Side-chain replacements in a minibinder against a bacterial heavy metal-responsive transcriptional regulator

The target is a heavy metal-responsive transcriptional regulator from bacteria.

Target sequence: MKEKTLFIGQVARQTGINPKTIRYYEEIGLLPKPRRGDNNYRVYSEDTVIRIKFIKKAKSLGFTLKEIKEILALRDRGFKPCNHVRSLLKQRIFDVEQKISELTALRAQLKRLQSEWERVQTLEDSNGEGICPQIESVVVKLAKRPFTE

Starting minibinder: SLNLEKYGLTPEEEREFWMLPEIGIDDSLSEQQIFQRFKQELETVSPQLKRAVLDVMIAFYKPEADDPENAQLVKQFKGLQ

Backbone model:
Amino acid sequence: MKEKTLFIGQVARQTGINPKTIRYYEEIGLLPKPRRGDNNYRVYSEDTVIRIKFIKKAKSLGFTLKEIKEILALRDRGFKPCNHVRSLLKQRIFDVEQKISELTALRAQLKRLQSEWERVQTLEDSNGEGICPQIESVVVKLAKRPFTE
Amino acid sequence: SLNLEKYGLTPEEEREFWMLPEIGIDDSLSEQQIFQRFKQELETVSPQLKRAVLDVMIAFYKPEADDPENAQLVKQFKGLQ
């Protein structure tokens, strides 16, 4: 039975991912190691292209490489990963909504500081022992790290 | 595929391991900038995690070390061991 095989350059062209990134995904275990042909060239399958296109789409939706590996591992074990993906999507949406709320509160604080800047500047700019009294006097509730990868 | 079990990583260290791959695929960084980012990030991690990351980076560049830039990167990553 003949199988369609691809070299790394063909995979790169079909997926829009440079060859360095493809090899990096192999090394970190996101893609399986390729088979070697008669002359020790890396030989890829159409399944590799499908995996890379999925990786690109999932990254654009904000999934981490670890989450993507988990999804692909389920598929490799013969499971349909859709329920896992749905769970990850729910968590991602929740995290994004949390961040929007935090940024909205921050925006309101900054606008209030801006509107009060001229008045506070005159009263608090005294002897230069601090750094910036207008900033130092603000109570900020953003103790958590930004929600980014 | 990659086998992290030989490094004895805690679950937290394994999560940290997976946070680092984005450095290696950042197309806006030169190879030397990638190396410097790894060097900086590895200063504060456990010895086991550092070894796991360095083994991956060395294994990645070593097959292409007939390119002088990749040969230099292999030397640089080995120097962090």
């Amino acid at each position: 039975m003949k199988e369609k095989t691809l070299f790394i350059g063909q995979v790169a062209r079909q997926t829009g991912i440079n060859p360095k990134t493809i090899r990096y995904y192999e090394e970190i275990g996101l893609l399986p190691k390729p088979r070697r042909g008669d002359n020790n060239y890396r030989v890829y399958s159409e399944d590799t292209v499908i995996r890379i296109k999925f990786i690109k789409k999932a990254k654009s939706l904000g999934f981490t490489l670890k989450e993507i590996k988990e999804i692909l591992a389920l598929r490799d074990r013969g499971f349909k990963p859709c329920n896992h993906v749905r769970s990850l999507l729910k968590q991602r949406i929740f995290d994004v909504e949390q961040k929007i709320s935090e940024l909205t509160a921050l925006r309101a604080q900054l606008k209030r500081l801006q509107s009060e800047w001229e008045r506070v500047q005159t009263l608090e700019d005294s002897n230069g022992e601090g750094i910036c009294p207008q900033i130092e006097s603000v109570v900020v509730k953003l103790a958590k790290r930004p929600f980014t990868e | 595929s990659l086998n992290l079990e030989k490094y004895g990583l805690t679950p937290e260290e394994e999560r940290e391991f997976w946070m680092l791959p984005e450095i290696g695929i950042d197309d806006s960084l030169s190879e030397q900038q990638i190396f410097q980012r790894f060097k900086q990030e590895l200063e504060t991690v456990s010895p086991q995690l550092k070894r796991a990351v360095l083994d991956v980076m060395i294994a990645f560049y070593k097959p292409e070390a007939d390119d002088p830039e990749n040969a230099q990167l292999v030397k640089q990553f080995k120097g962090l061991q």

All structures and changes in binding described here come from prediction, not experiment.

The first candidate carries P63→E and is a better predicted binder than the starting design. The proline, in the binder's third helix, has no lasting contact with the target, whereas the glutamate forms salt bridges with the target's strand residues R36 and R42. It also lies near the target's E26 and E27, but attraction to the arginines appears to outweigh that repulsion. Elsewhere, binder E14 pairs with target K66, and binder P21 slips off target I28. This candidate becomes the parent, the best design so far and the basis for further replacements.

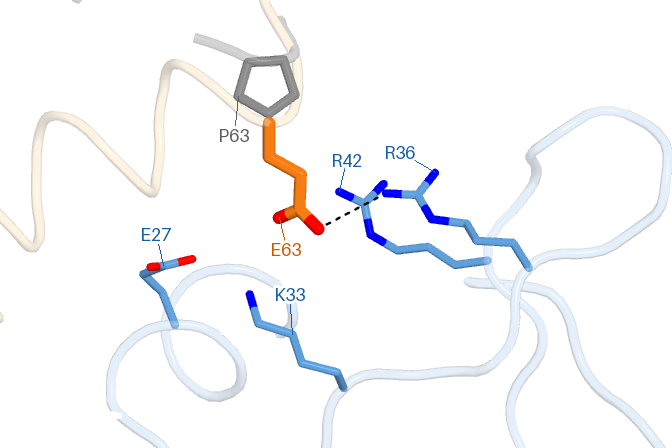
P63→E with target E27, K33, R36 and R42, showing the old side chain in gray, the new one in orange and the target's residues in blue. In every panel, a dashed line is a polar contact in that particular model; the text counts only contacts that most of the models share.

Combining E22→D, E31→R and F38→Y gives a poorer predicted binder, and the parent stays. In the parent, binder E22 and E31 form salt bridges with target K59 and K20 respectively, while F38 only grazes target Y24. A shorter acid might struggle to reach K59, and an arginine might repel K20. However, the candidate's modelled placement is too uncertain to read contacts from, so neither idea can be checked.

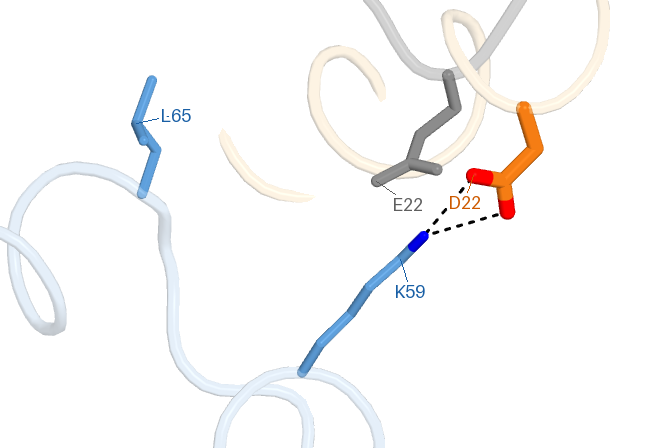
E22→D with target K59 and L65.

With E64→I, the candidate comes out behind in the prediction. The glutamate, in the loop after the binder's third helix, lies against target R23 and forms salt bridges with R23 and R42. Isoleucine still rests on R23 but has no charge to offer, which probably explains the setback. The hydrogen bonds from binder D27 to target N18 and from binder F60 to the R23 backbone contact region also go, and E64 is retained for now.

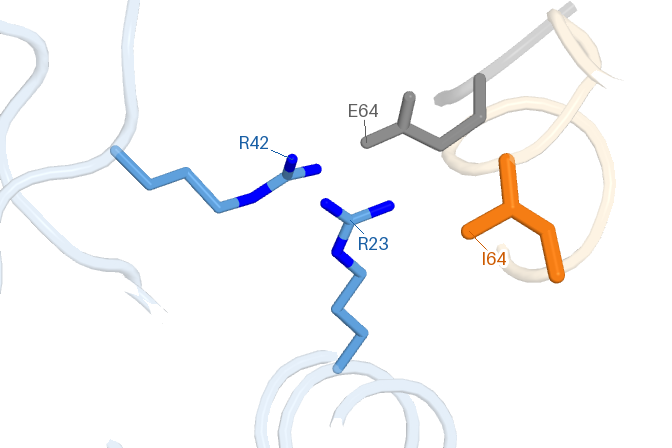
E64→I with target R23 and R42.

The candidate with I34→K, V56→L and E64→D comes out ahead in the prediction. In the binder's third helix, V56 only brushes the target, while the longer leucine settles against target E27 and I28. D64 keeps the salt bridges to R23 and R42 despite its shorter reach. In the second helix, I34 skims target K20, and the lysine finds no lasting partner. Binder P21 also regains target I28 and D27 adds a hydrogen bond to target T21, though E31 loses its salt bridge with K20. Better packing at position 56 is a plausible cause, but no replacement is tested separately. All three go into the new parent.

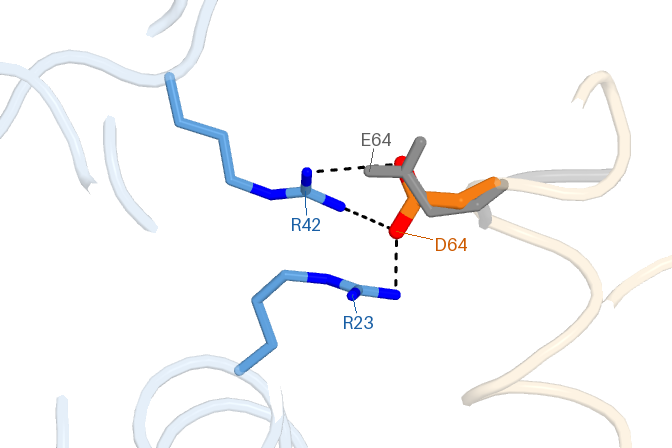
E64→D with target R23 and R42.

G24→F, in the binder's first helix, makes for a poorer predicted binder. The glycine hardly meets target Y24, and the phenylalanine lies against both Y24 and K20. Binder E31 recovers its salt bridge with K20, but P21 leaves target I28 and D27 loses its hydrogen bond to target T21. The ring may be gaining contact by nudging its neighbours out of place. Glycine stays.

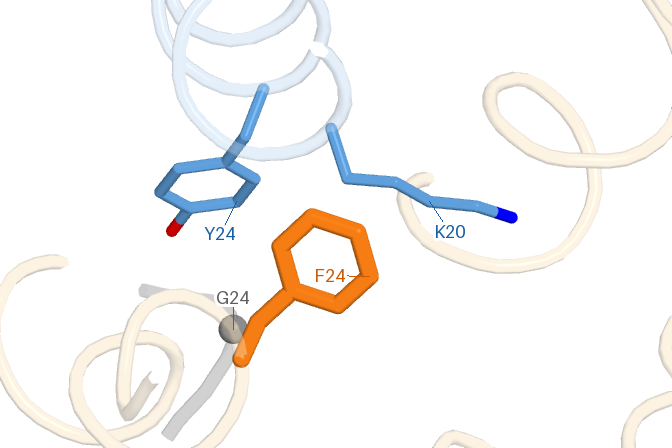
G24→F with target K20 and Y24.

W18→Y also leaves the candidate behind the parent in the prediction. From the binder's first helix, the tryptophan spreads across target I28, L65, K66 and K69. Tyrosine keeps the lysines and hydrogen-bonds to K69, but no longer covers I28 or L65. The new polar bond seems a poor trade for that hydrophobic contact, and the parent keeps its tryptophan.

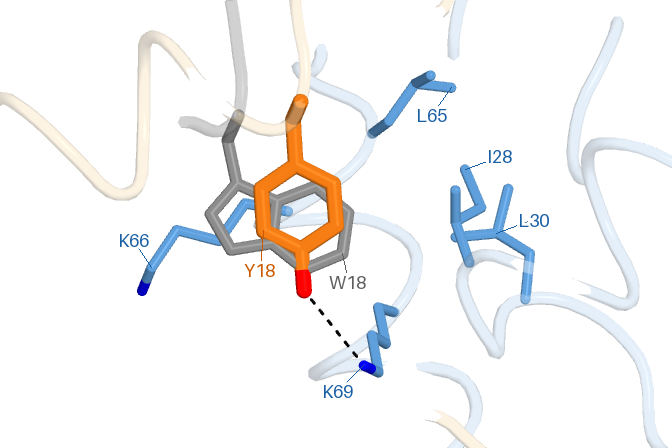
W18→Y with target I28, L30, L65, K66 and K69.

After A65→E, predicted binding is essentially unchanged. Neither alanine nor glutamate at this binder loop position holds a contact with the target. An extra acid apparently achieves little without a partner in reach, even right beside D64, so the replacement is not carried forward.

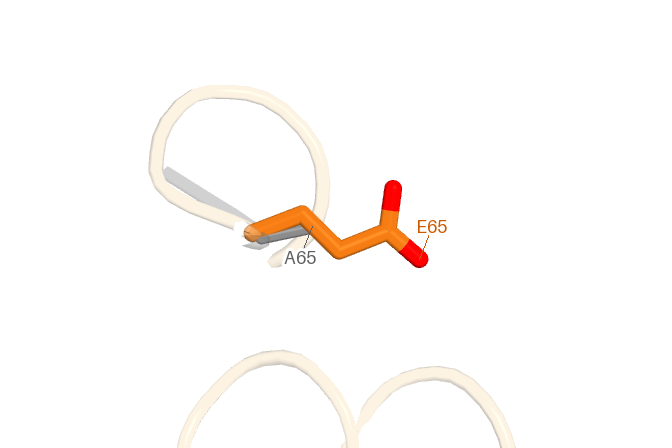
A65→E, with no target residue near enough to be drawn.

Reversing a charge with D27→R produces a much poorer predicted binder. The aspartate, in the loop after the binder's first helix, hydrogen-bonds to target N18 and T21. Arginine gives up both and reaches the backbone of target G16 instead, while binder F60 loses contact with target K20. A long, positive side chain probably fits badly where a short hydrogen-bond acceptor sat, particularly so near K20. The parent is unchanged.

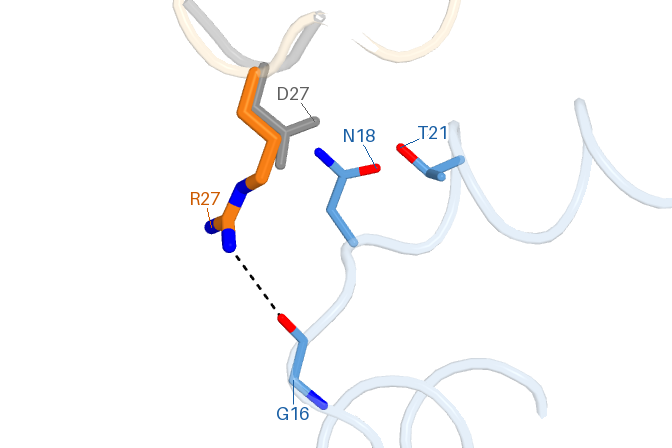
D27→R with target G16, N18 and T21.

P21→M puts the candidate ahead in the prediction. The proline, in the binder's first helix, rests against target Y24 and I28. Methionine keeps the I28 contact and has a backbone hydrogen bond to Y24. Nearby, binder W18 extends onto target L30 and E22 gains a hydrogen bond to the backbone of target L65, while I25 and D27 both let go of target T21. Removing a rigid proline may let the helix seat itself better on this hydrophobic patch. This candidate is the new parent.

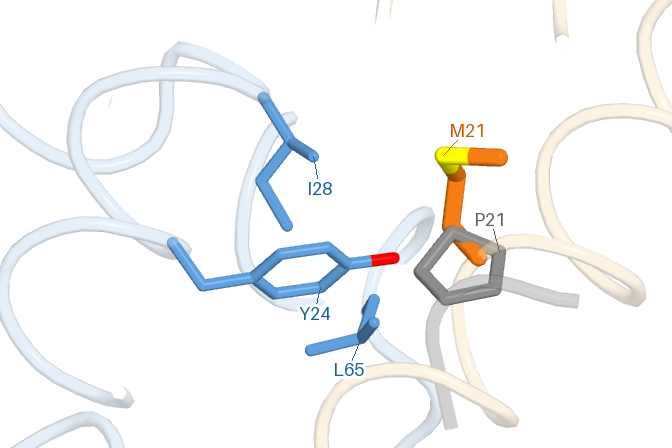
P21→M with target Y24, I28 and L65.

The candidate with L2→Q is about level with the parent in the prediction. The leucine, in the binder's N-terminal loop, leans on target I28, whereas glutamine merely grazes target E27. Binder E63 also stops lying against target R23. The leucine's contact seems dispensable, perhaps because binder W18, M21 and L56 already cover I28. With nothing gained, L2 stays.

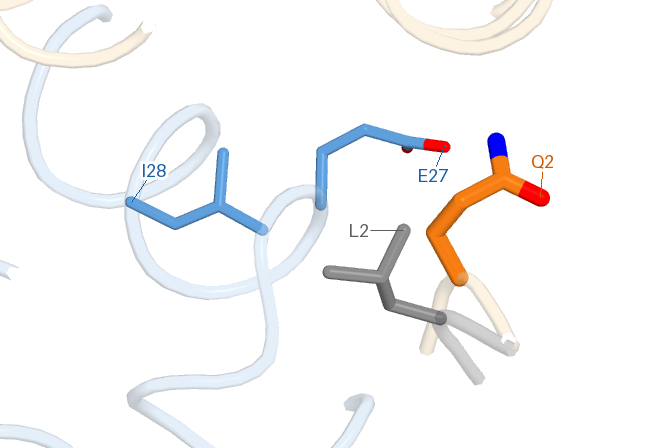
L2→Q with target E27 and I28.

Together, E31→D, L56→N and D64→Y come out far behind in the prediction. D31 forms a salt bridge with target K20, where E31 only rests against it. But the polar N56 scarcely reaches target E27 and I28, which the leucine covers, and Y64 lies on R23 without the salt bridges to R23 and R42. Binder W18 also loses target L30 and L65, and E22 loses its pairing with K59. These losses probably swamp the new bridge, though the blame cannot be divided among the replacements. None is kept.

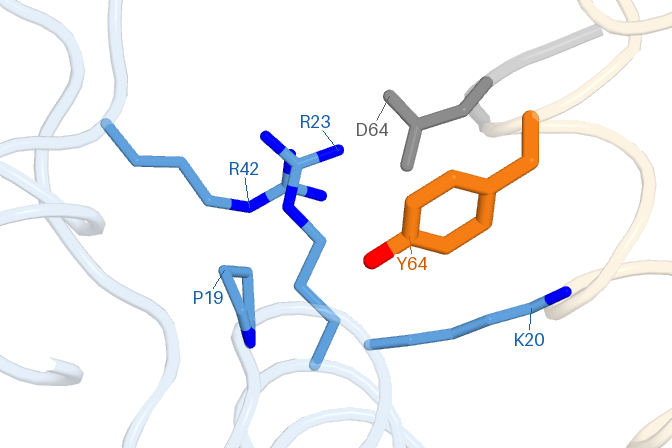
D64→Y with target P19, K20, R23 and R42.

G24→M yields a poorer predicted binder than the parent. Methionine presses against target Y24, which glycine only skims, and binder E31 again pairs with K20. Meanwhile, binder W18 loses target L30 and E63 comes away from R23. A flexible side chain thus joins the aromatic one in falling behind, which suggests that bulk here disturbs the surrounding fit. Glycine is retained.

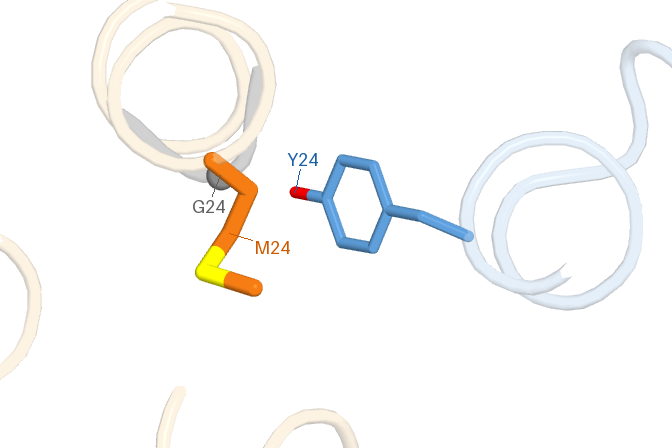
G24→M with target K20 and Y24's site, with Y24 drawn.

With D64→Q, the candidate falls behind in the prediction. Glutamine lies against target R23 and hydrogen-bonds to it, but cannot reproduce the aspartate's salt bridges with R23 and R42. Binder E63 loses its packing against R23 as well, while E31 gains the K20 salt bridge. Taken with the isoleucine result, this points to negative charge as the thing position 64 needs, since polarity alone falls short. D64 stays.

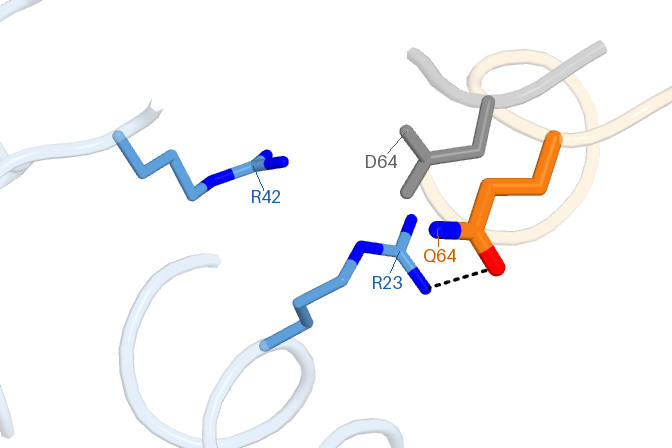
D64→Q with target R23 and R42.

W18→Y, now on the parent containing M21, is again a poorer predicted binder. Tyrosine keeps target K66 and K69 and hydrogen-bonds to K69, but abandons I28, L30 and L65. Binder E22 also loses its salt bridge with target K59. The same outcome in both backgrounds supports the idea that tryptophan's larger ring is needed to span this patch, and it remains in place.

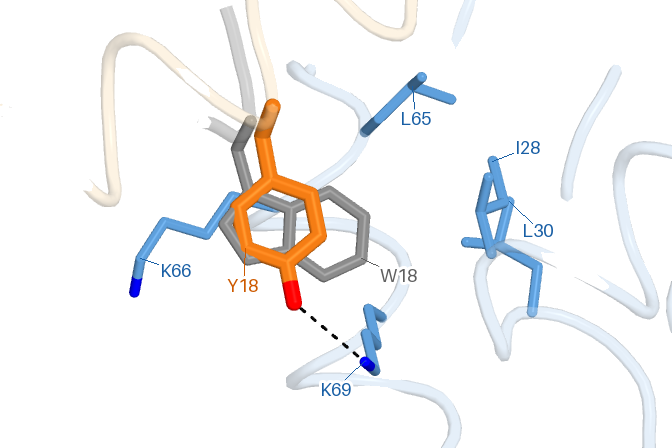
W18→Y with target I28, L30, L65, K66 and K69.

F60→E drops the candidate far behind in the prediction. From the binder's third helix, the phenylalanine lies across target K20, R23, Y24 and E27, with a backbone hydrogen bond to R23. Glutamate keeps only the Y24 contact and brings its negative charge close to E27. Binder D64 also loses its salt bridge with target R42. Despite the basic residues nearby, this spot appears to call for a broad nonpolar face that can rest on the target's long side chains. The parent keeps F60.

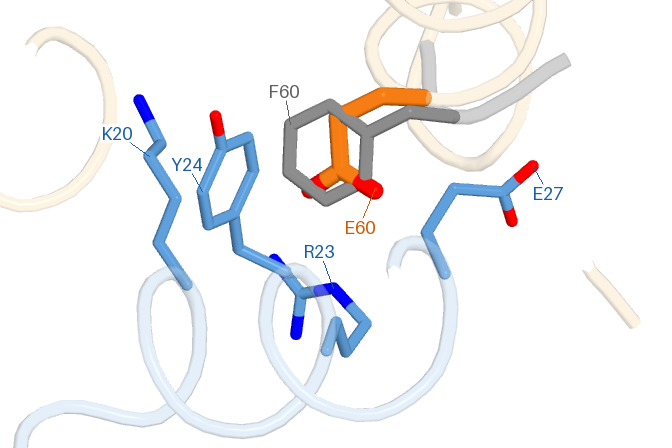
F60→E with target K20, R23, Y24 and E27.

L2→I makes no real difference to predicted binding. The leucine's contact with target I28 gives way to a hydrogen bond between the backbones of binder I2 and target E27. As with glutamine, the position looks tolerant, and the parent is left as it is.

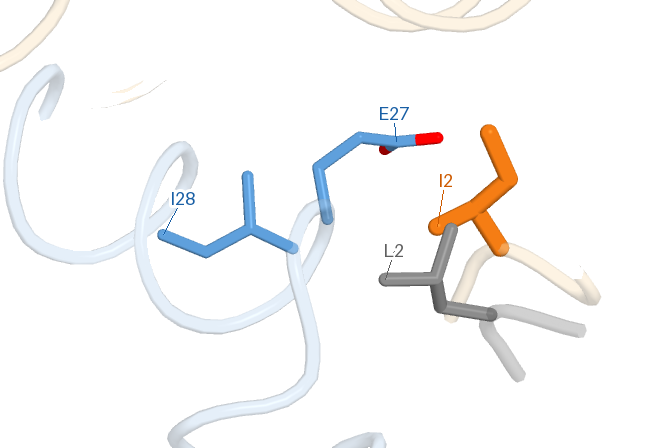
L2→I with target E27 and I28.

The combination of E22→Y, E31→I and D64→P is a much poorer predicted binder. Y22 lies against target T64 and L65 and hydrogen-bonds to the backbone of F63 and L65, but lacks the glutamate's salt bridge with K59. I31 hardly reaches target K20, and P64 only brushes R23, with no salt bridge to it or to R42. Binder L56 also leaves target I28. Stripping acids from such a basic surface is a likely cause, although only position 64 has been tested on its own. All three replacements are dropped.

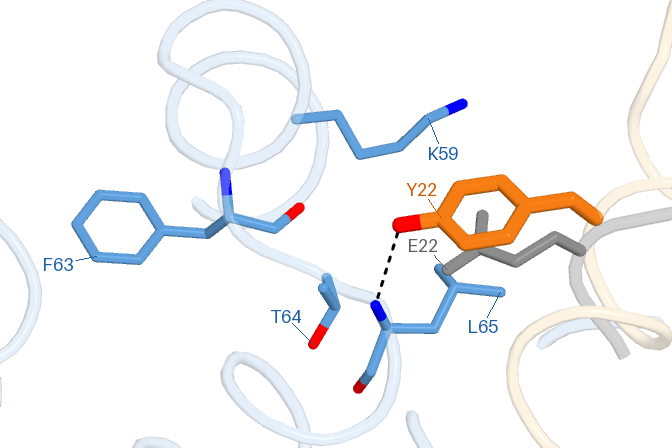
E22→Y with target K59, F63, T64 and L65.

A candidate with E14→R, A59→E and F60→W lands far behind the parent in the prediction. Binder position 14 has no lasting contact before or after, and position 59 grazes target E27 in both forms. W60 covers the same target residues as phenylalanine (K20, R23, Y24 and E27) but lacks the backbone hydrogen bond to R23. Binder L2 loses target I28 and I25 loses target Y25, while R15 meets K66 and E31 pairs with K20. The larger ring or the acid near E27 may be unsettling the fit, but the contacts do not clearly explain so large a drop. The parent stands.

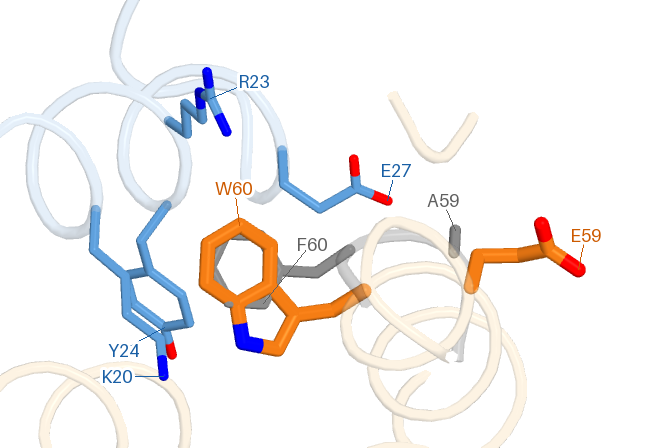
F60→W and A59→E with target K20, R23, Y24 and E27.

The best design overall carries P21→M, I34→K, V56→L, P63→E and E64→D. It is a much better predicted binder than the starting design, and its interface is modelled with confidence.

Final minibinder: SLNLEKYGLTPEEEREFWMLMEIGIDDSLSEQQKFQRFKQELETVSPQLKRAVLDLMIAFYKEDADDPENAQLVKQFKGLQ

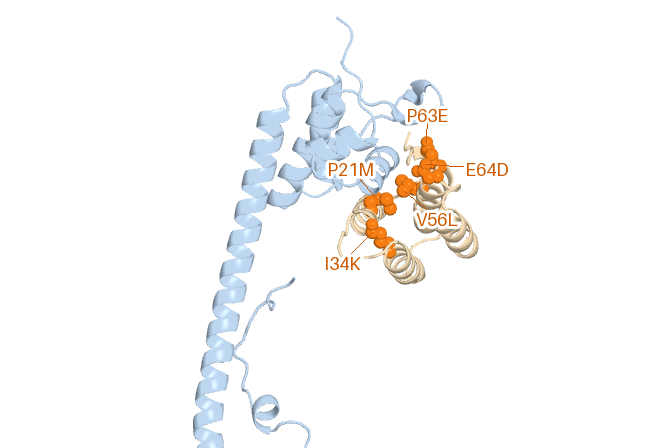
The whole final complex, with the target in pale blue, the binder in pale orange and the side chains that differ from the start as orange spheres.

Against this target, the predictions favor a nonpolar centre flanked by well-placed acids. The centre is carried by binder W18 across target I28, L30, L65, K66 and K69, and by F60 across K20, R23, Y24 and E27. Methionine is preferred to proline at binder position 21, beside target Y24 and I28. Binder I25, L56 and M57 complete the modelled packing, though none is tested alone.

The favored acids are glutamate at binder position 63, facing target R36 and R42, and aspartate or glutamate at 64, facing R23 and R42. Binder E22 pairs with target K59 in the model, but is only ever replaced alongside other residues. A salt bridge from position 31 to target K20 is no guarantee of improvement, since it appears in several poorer predicted binders.

The predictions argue against tyrosine at binder position 18, bulk at 24, arginine in place of D27, glutamate at 60 and a neutral side chain at 64. Positions 2 and 65 tolerate the replacements tried but gain nothing from them.